Student: This site on mannitol 2-dehydrogenase from Alphaproteobacteria combines a strand, whose backbone offers hydrogen bonds, with helices where greasy and charged side chains mingle. How does an 84-residue minibinder satisfy both?

The target is: MIVQFAGCTDTDLAHYIEETVAFPSTMVDRIVPATTDEDRISISRTLKVLDQWPITTEPFSQWVIEDRFPTGRPAWEIAGATFVQDVAAFELMKLRLLNGSHSTLAYLGFLAGHRTVSQTMAAPGFKQLIKALMEIESAPTLPKLEGFDLSSYQAALIHRFENHALHHLTSQIAMDGSQKLPQRLLNTIQERLDGGGSIDRLALGVAAWMRYVTGKDEAGTPIDVRDPLSGQLLDQTQGKFAPDEIMDALLSFRQIFTARLAANELFREKLRLALGSLYAVGSAETVRRYAEIAM

The starting binder is: GKVNVELVMEFEEDEGFPFAKVHPEYDIENEDEEIKRLKERARKLSIRIRGLVMMGDPKYDEEIERAIEELEETVVKVYRRAKS

The two are predicted to dock like this:
């Protein structure tokens, strides 16, 4: 099966397809032994291309199937389902480090007038902010995984965010925030709050989304808010000009915010400070100030 | 007992970043210590492959392919050992 992309860089896509997989319709069973009716081995590689952002977050459903164990319990069952934990850890790393940073960069970068992630990363304070977001706030919520260097992954993400050849559009990453925020930012915030950790930068990312979905940029130009809830988000924020009123209206969306999180006083305080700053001085200056927070 | 072994590897891209799912799965009733060691080696290789893919750097492509081949060989060894 051949997949055609519009707007992708030729080099990265061609390299990925040529080196990593057989296509699903021609799946290669490199090792199909002559077997009895009862014994089987199957080995498959599949290229799965996600060319429609932001329609897909990686579900955990396949990872939870591991609760079906073969007979004769293996040793790893005693220490908990290590295989299931490994799989869930990689999903969380991607969601909280990659996707969480991308969403934060997209909303703050778009509001600051940047078209791409790499342009955003090059602007004052953004790289420092994202490094601190990952290291101080997001990474501490992730499980330790023997054999995987999380610090190297964070550094690799920063390097790719700075790569202008990748052409990651802030407006494209900004799509469907109402569907993405729980997995990318809000679950992390809840875990930080439960553990007594800071959420300043995570809350700034959420506040940037709140300003974005009001539908006007910093110059007053309409934003094309592409989101399944965009009509409802606009209806609830239209005519509100005080940041507190906008915050309260958006926190009422139970499709996005759990009642527990929306009622949390520290979360509301950090959102109020962040959203207030975004309206008072804009994204670029807010990011510079948040980049100076110690730690 | 019957011996079923499956290795499924899916390579994906999310927002321009590569991501792999690597799932060795076994239905083996009587595992000796060698099978347990081979399964643990397969688990570590699976972690290595996923980690290298997530780095998103073409300089790792040959190491990824070698690790995939080693994983496939290890899974075959589990199967052959379980049958003997």
């Amino acid at each position: 099966m051949i997949v055609q992309f519009a707007g992708c860089t030729d080099t990265d896509l061609a390299h990925y397809i040529e080196e990593t997989v057989a296509f699903p319709s021609t799946m290669v069973d490199r090792i199909v032994p002559a077997t009895t009716d009862e014994d089987r081995i199957s080995i498959s590689r599949t290229l799965k291309v996600l060319d429609q952002w932001p329609i897909t977050t990686e579900p955990f459903s396949q990872w939870v199937i591991e609760d079906r164990f073969p007979t004769g319990r293996p040793a790893w069952e005693i220490a908990g389902a290590t295989f299931v934990q490994d799989v869930a850890a990689f999903e969380l790393m991607k969601l909280r480090l990659l996707n969480g940073s991308h969403s934060t960069l997209a909303y703050l970068g778009f509001l600051a007038g940047h078209r791409t992630v790499s342009q955003t990363m090059a602007a004052p304070g953004f790289k420092q902010l994202i490094k601190a977001l990952m290291e101080i706030e997001s990474a501490p919520t992730l499980p330790k995984l023997e054999g995987f260097d999380l610090s190297s992954y964070q550094a690799a993400l920063i390097h790719r965010f700075e790569n202008h050849a990748l052409h990651h559009l802030t407006s494209q990453i900004a799509m469907d925030g109402s569907q993405k925020l729980p997995q990318r930012l809000l679950n992390t915030i809840q875990e930080r709050l439960d553990g007594g950790g800071s959420i300043d930068r995570l809350a700034l990312g959420v506040a940037a989304w709140m300003r974005y979905v009001t539908g006007k940029d910093e110059a007053g130009t309409p934003i094309d808010v592409r989101d399944p809830l965009s009509g409802q988000l606009l209806d609830q924020t239209q005519g509100k000009f005080a940041p507190d009123e906008i915050m309260d209206a958006l926190l009422s969306f139970r499709q996005i915010f759990t009642a527990r999180l929306a009622a949390n006083e520290l979360f509301r305080e950090k959102l109020r400070l962040a959203l207030g700053s975004l309206y008072a001085v804009g994204s670029a200056e807010t990011v510079r100030r948040y980049a100076e927070i110690a730690m | 007992g019957k011996v079923n072994v499956e290795l499924v590897m899916e390579f994906e891209e999310d927002e321009g970043f590569p991501f792999a799912k690597v799932h060795p799965e076994y239905d083996i009733e009587n595992e000796d210590e060698e099978i347990k060691r081979l399964k643990e080696r397969a688990r570590k290789l699976s972690i290595r492959i996923r980690g290298l893919v997530m780095m998103g750097d073409p300089k790792y492509d040959e190491e990824i392919e070698r690790a995939i081949e080693e994983l496939e060989e290890t899974v075959v060894k589990v199967y052959r050992r379980a049958k003997s």

Tutor: Its first strand pairs with target residues R40 to K48, while the following loop, second strand and first helix meet the target's helices. Every structure and outcome here is computed, and none has been confirmed by experiment. Each mutant is compared with the parent, the best design so far.

Student: Is the binder's V8→Y mutant a weaker or stronger partner for the target?

Tutor: Neither, by prediction, so the parent stays. On the first strand, valine grazes target S44, and tyrosine only adds a brush with T46. The binder shifts, but the larger ring seems to find little to hold.

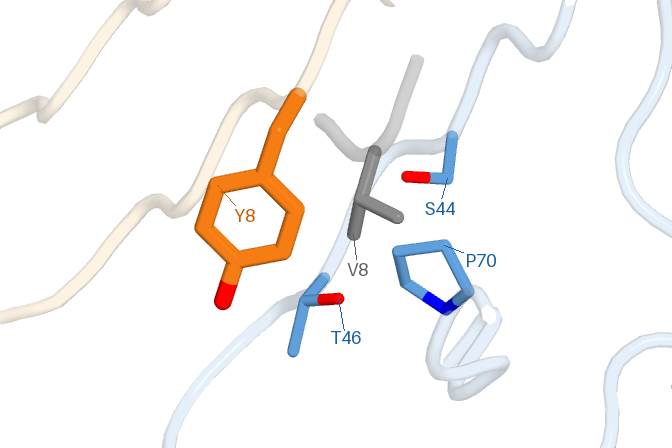
V8→Y near target S44 and T46, with the old side chain gray, the new one orange and target residues blue. Here and below, any dashes link polar atoms that lie close in one sampled model; the text counts only contacts that most of the models share.

Student: Does K21→L improve complementarity at the interface?

Tutor: No, predicted binding is far worse. The second-strand lysine lightly touches target E91, and the mutant cannot be placed reliably. Losing a positive charge near that acid may matter, though so faint a contact hardly explains the drop.

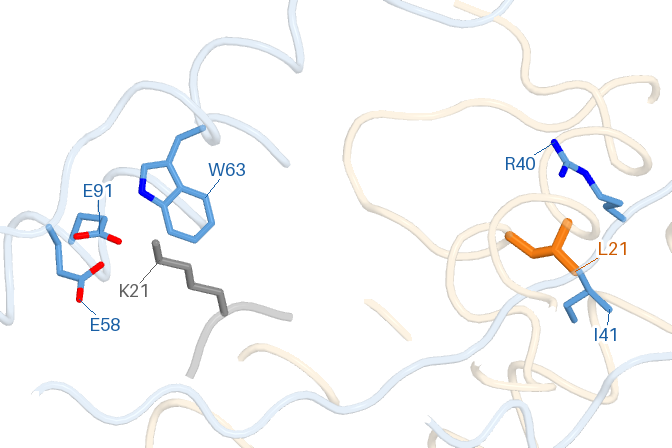
K21→L laid onto the parent's pose, with target R40, I41 and E91.

Student: How would V8→T with P24→I change engagement with the target?

Tutor: They strengthen predicted engagement, and this becomes the parent. Threonine skims target S44 as valine does, while isoleucine on the second strand just reaches target F83, where proline has no stable contact. The binder resettles, its E10 forming a salt bridge with target K48. Both new residues suit strands, and replacing proline restores a backbone NH, but neither earns the credit alone.

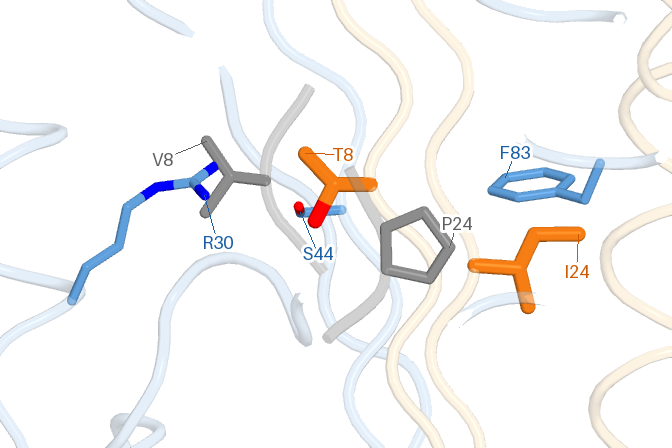
V8→T and P24→I with target S44 and F83.

Student: Would E25→F hurt the binder's grip?

Tutor: No, binding is expected to hold steady, and the parent remains. The second-strand glutamate rests against target W76, whereas phenylalanine finds no lasting partner. A nearby aromatic ring does not guarantee stacking.

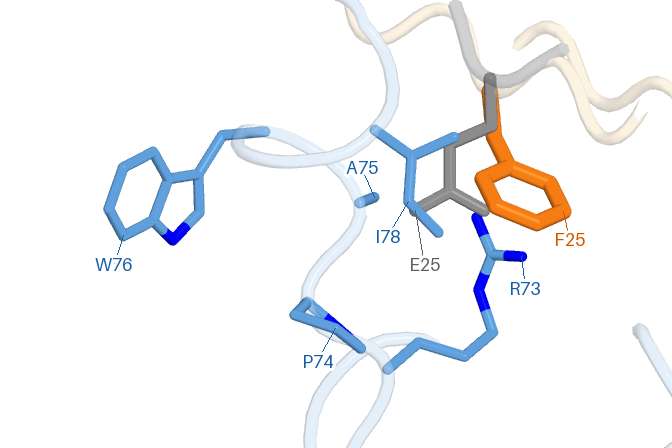
E25→F with target W76 and I78.

Student: Any binding penalty from E6→Q with D27→E?

Tutor: None predicted, and no bonus, so neither is kept. First-strand residue 6 trades glancing contacts with target S42 and R73 for packing against W76, and the longer acid on the second strand reaches target I78. Binder D14 loses its packing against target K94, perhaps offsetting those gains.

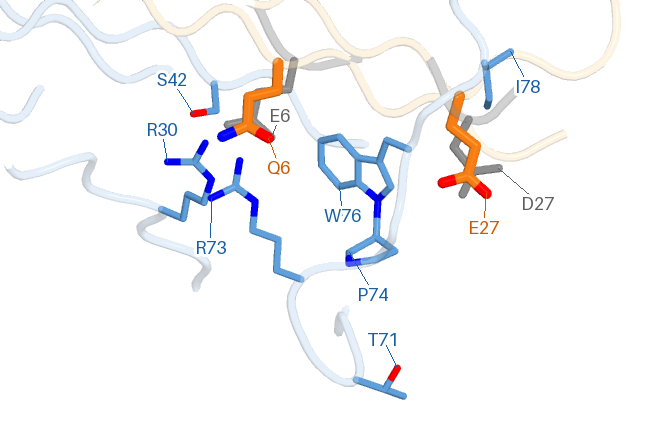
E6→Q and D27→E with target S42, R73, W76 and I78.

Student: Do I64→Y and Y79→G make a weaker or stronger partner?

Tutor: Weaker, the prediction suggests. Both lie in the second helix. The new Y64 reaches target F23, but glycine surrenders Y79's packing against target D39, R40 and I41 and its hydrogen bond to D67, merely brushing I41. Removing that ring, and putting flexible glycine in a helix, plausibly costs most, though the mutations are not separated.

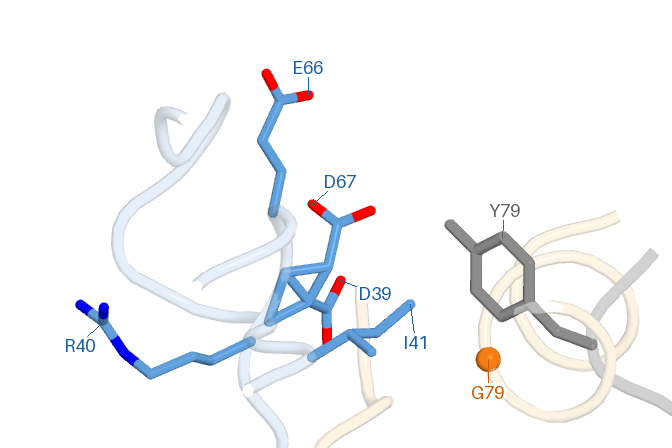
Y79→G with target D39, R40, I41 and D67.

Student: Does E15→D with P58→E improve the fit?

Tutor: No, modelled binding worsens. The loop's E15 hydrogen-bonds to target N99 and H102 and forms salt bridges with K180 and R184. Aspartate instead meets target H168 as the binder moves, so it may be too short for that polar cluster despite its identical charge. Second-helix residue 58 has no steady contact either way, but could still contribute.

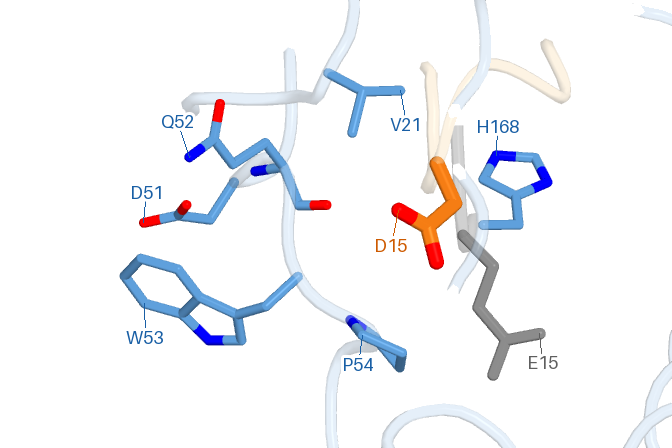
E15→D with target D51 and H168, the old binder laid onto the new pose.

Student: What do F11→Y and I68→F do to engagement?

Tutor: They are predicted to weaken it. Binder F11 pairs its backbone with target T46 and K48, while tyrosine leans on L47 and K48 without that pairing. Second-helix residue 68 touches target R45 either way, but salt bridges from binder E10 and E72 disappear. Added bulk at either position may push the paired strands apart.

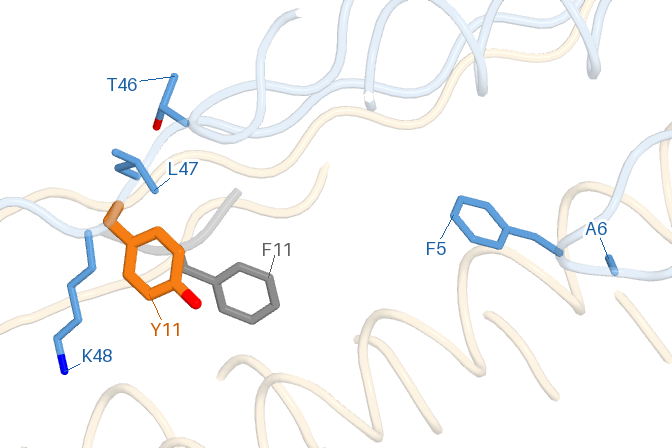
F11→Y with target T46, L47 and K48.

Student: Would L7→N with E25→L hurt the grip?

Tutor: Yes, computed binding weakens. Binder L7 pairs with the backbone of target S42 and S44 and lies against I43, and asparagine loses all of this. Residue 25 still meets target W76. Since it also tolerates phenylalanine, suspicion falls on asparagine, which is polar and a poor strand former.

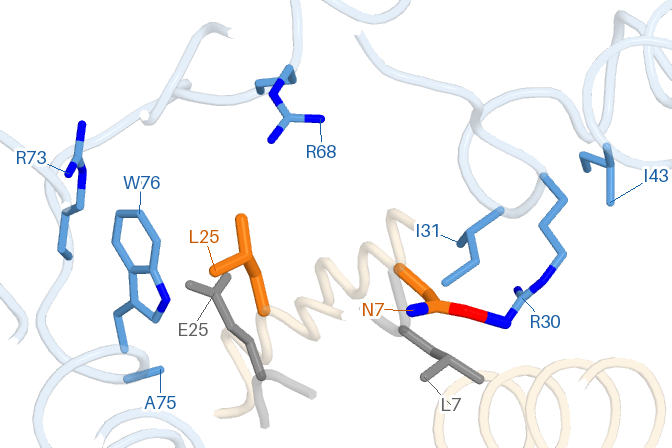
L7→N and E25→L with target I43 and W76.

Student: Is there a penalty for E40→K?

Tutor: None is predicted, nor any benefit, so the parent stands. Neither side chain at this first-helix position holds a target contact, which probably explains why reversing the charge matters so little.

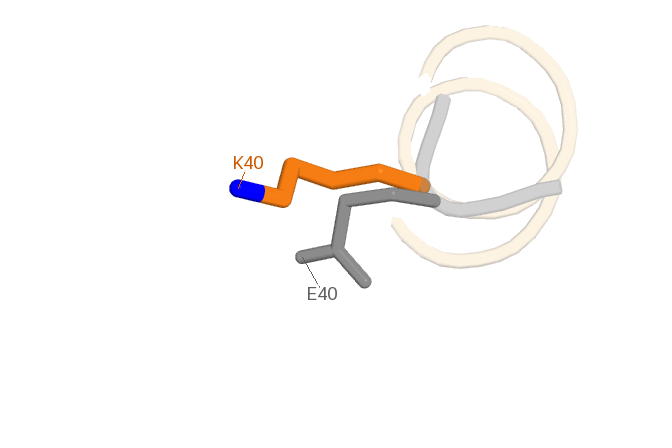
E40→K, with no target residue close enough to be drawn.

Student: Is the E6→D mutant a weaker or stronger partner?

Tutor: Apparently neither, as modelled, and it is not kept. Glutamate grazes target S42 and R73, and aspartate only S42. Shortening an acid seems harmless where it is so loosely engaged.

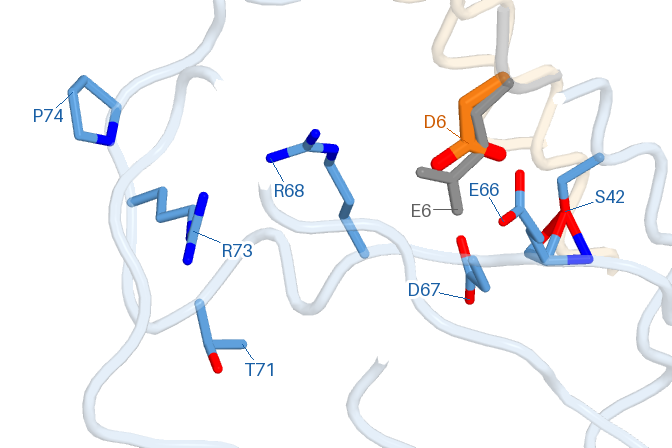
E6→D with target S42 and R73.

Student: Does E12→D with R50→V improve complementarity?

Tutor: No, predicted binding falls sharply. First-strand residue 12 leaves target L50 and only skims K94 and N99. In the first helix, valine retains arginine's contact with target F90. The binder moves, and its V3 loses backbone hydrogen bonds to target D39 and R40. That frayed pairing may explain the loss, but either mutation could cause it.

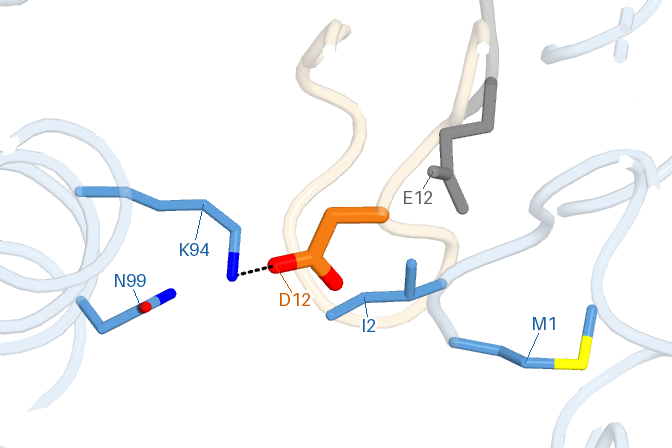
E12→D with target K94 and N99, the old binder laid onto the new pose.

Student: How would R50→M change engagement?

Tutor: It greatly strengthens predicted engagement, and this mutant becomes the parent. Arginine rests on target F90, while methionine spans D86, V87 and F90. Nearby, binder K21, I24 and M54 settle against target V87, F83 and F148, respectively. A flexible, uncharged chain probably suits this largely greasy helical face, with a reach that valine lacks.

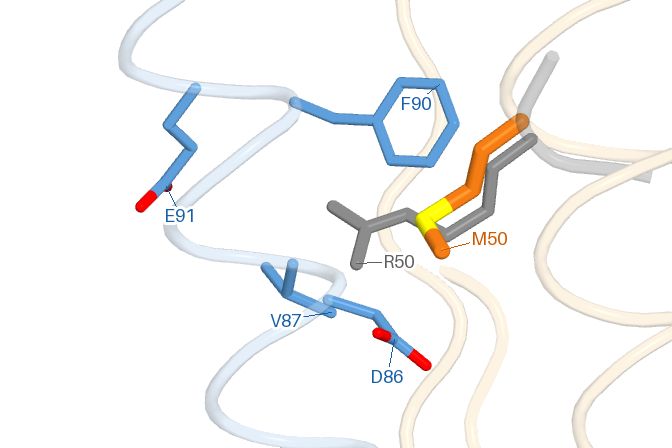
R50→M with target D86, V87 and F90.

Student: Would V3→T with I68→M loosen the grip?

Tutor: No, predicted binding holds level, and the parent stays. Threonine preserves valine's contacts with target D39 and R40, presumably because those hydrogen bonds use the backbone. Methionine meets target R45 more fully than isoleucine, while binder R43 loses touch with target T82.

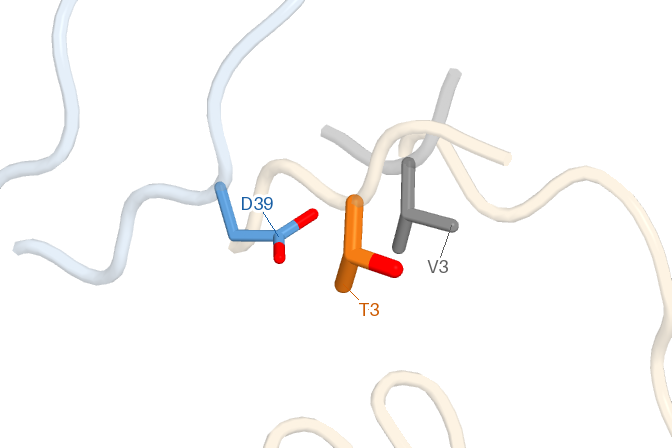
V3→T with target D39.

Student: Any binding cost from T8→V with H23→D?

Tutor: No computed cost and no gain, so neither carries forward. Residue 8 brushes target S44 either way, and second-strand residue 23 goes from no stable contact to skimming target F83 and V87. This hints that threonine is dispensable, although the accompanying mutation clouds the comparison.

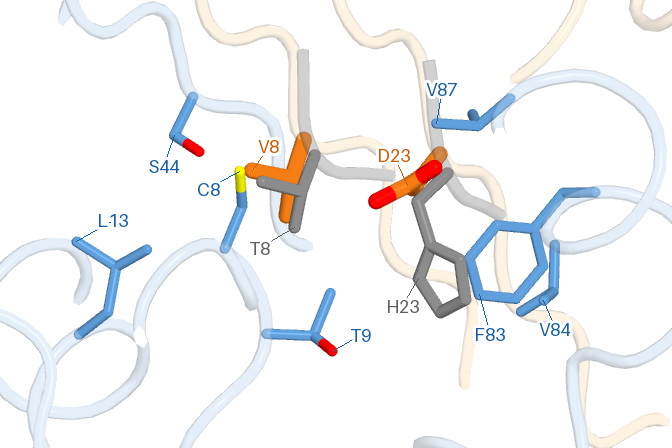
T8→V and H23→D with target S44, F83 and V87.

Student: Does K83→F make the binder a weaker or stronger partner?

Tutor: Neither, according to the prediction, so lysine stays. It lies against target D39 from the end of the second helix, whereas phenylalanine makes no lasting contact. That peripheral touch appears to contribute little.

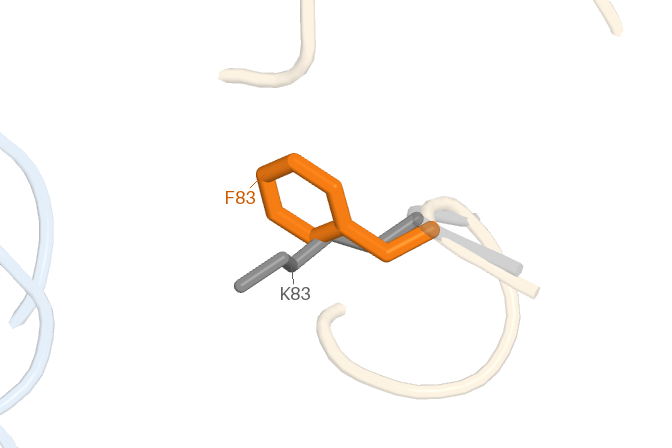
K83→F, the old binder laid onto the new pose, with no target residue close enough to be drawn.

Student: Which design is best overall?

Tutor: The one carrying V8→T, P24→I and R50→M. Its predicted binding is far better than the starting binder's, and its interface is modelled with confidence.

Its sequence is: GKVNVELTMEFEEDEGFPFAKVHIEYDIENEDEEIKRLKERARKLSIRIMGLVMMGDPKYDEEIERAIEELEETVVKVYRRAKS

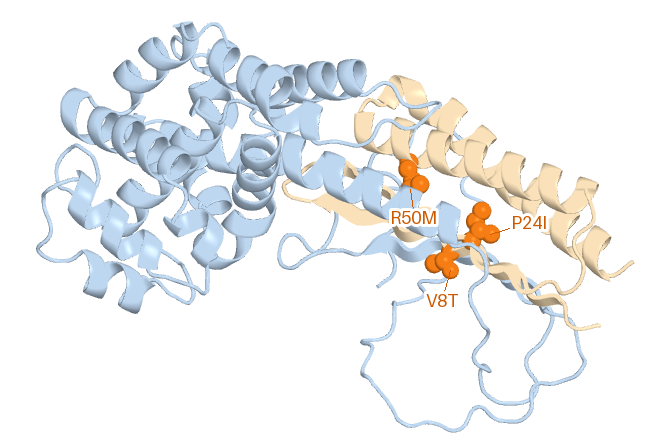
The whole final complex, with the target pale blue, the binder pale orange and the side chains that differ from the start as orange spheres.

Student: So what does this target want from a binder?

Tutor: The predictions favor unbroken backbone pairing from binder residues 3, 5, 7, 9 and 11, supported by greasy L7 against target I43 and aromatic Y79 over D39 to I41. They favor a long acid at binder position 15 for target K180 and R184, with binder D14 serving target K94 and N99.

Against the target's helices, they favor flexible, nonpolar methionine at binder position 50, the clearest single gain. Binder F17, F19, I47, M54 and M55 supply further packing, though no mutation probes them. Binder K21, which ends up in a salt bridge with target E91, looks worth keeping.

The predictions argue against leucine at 21 and, less certainly because the mutations come in pairs, against a shorter acid at 15, asparagine at 7, glycine at 79, or combinations that disturb the strand pairing.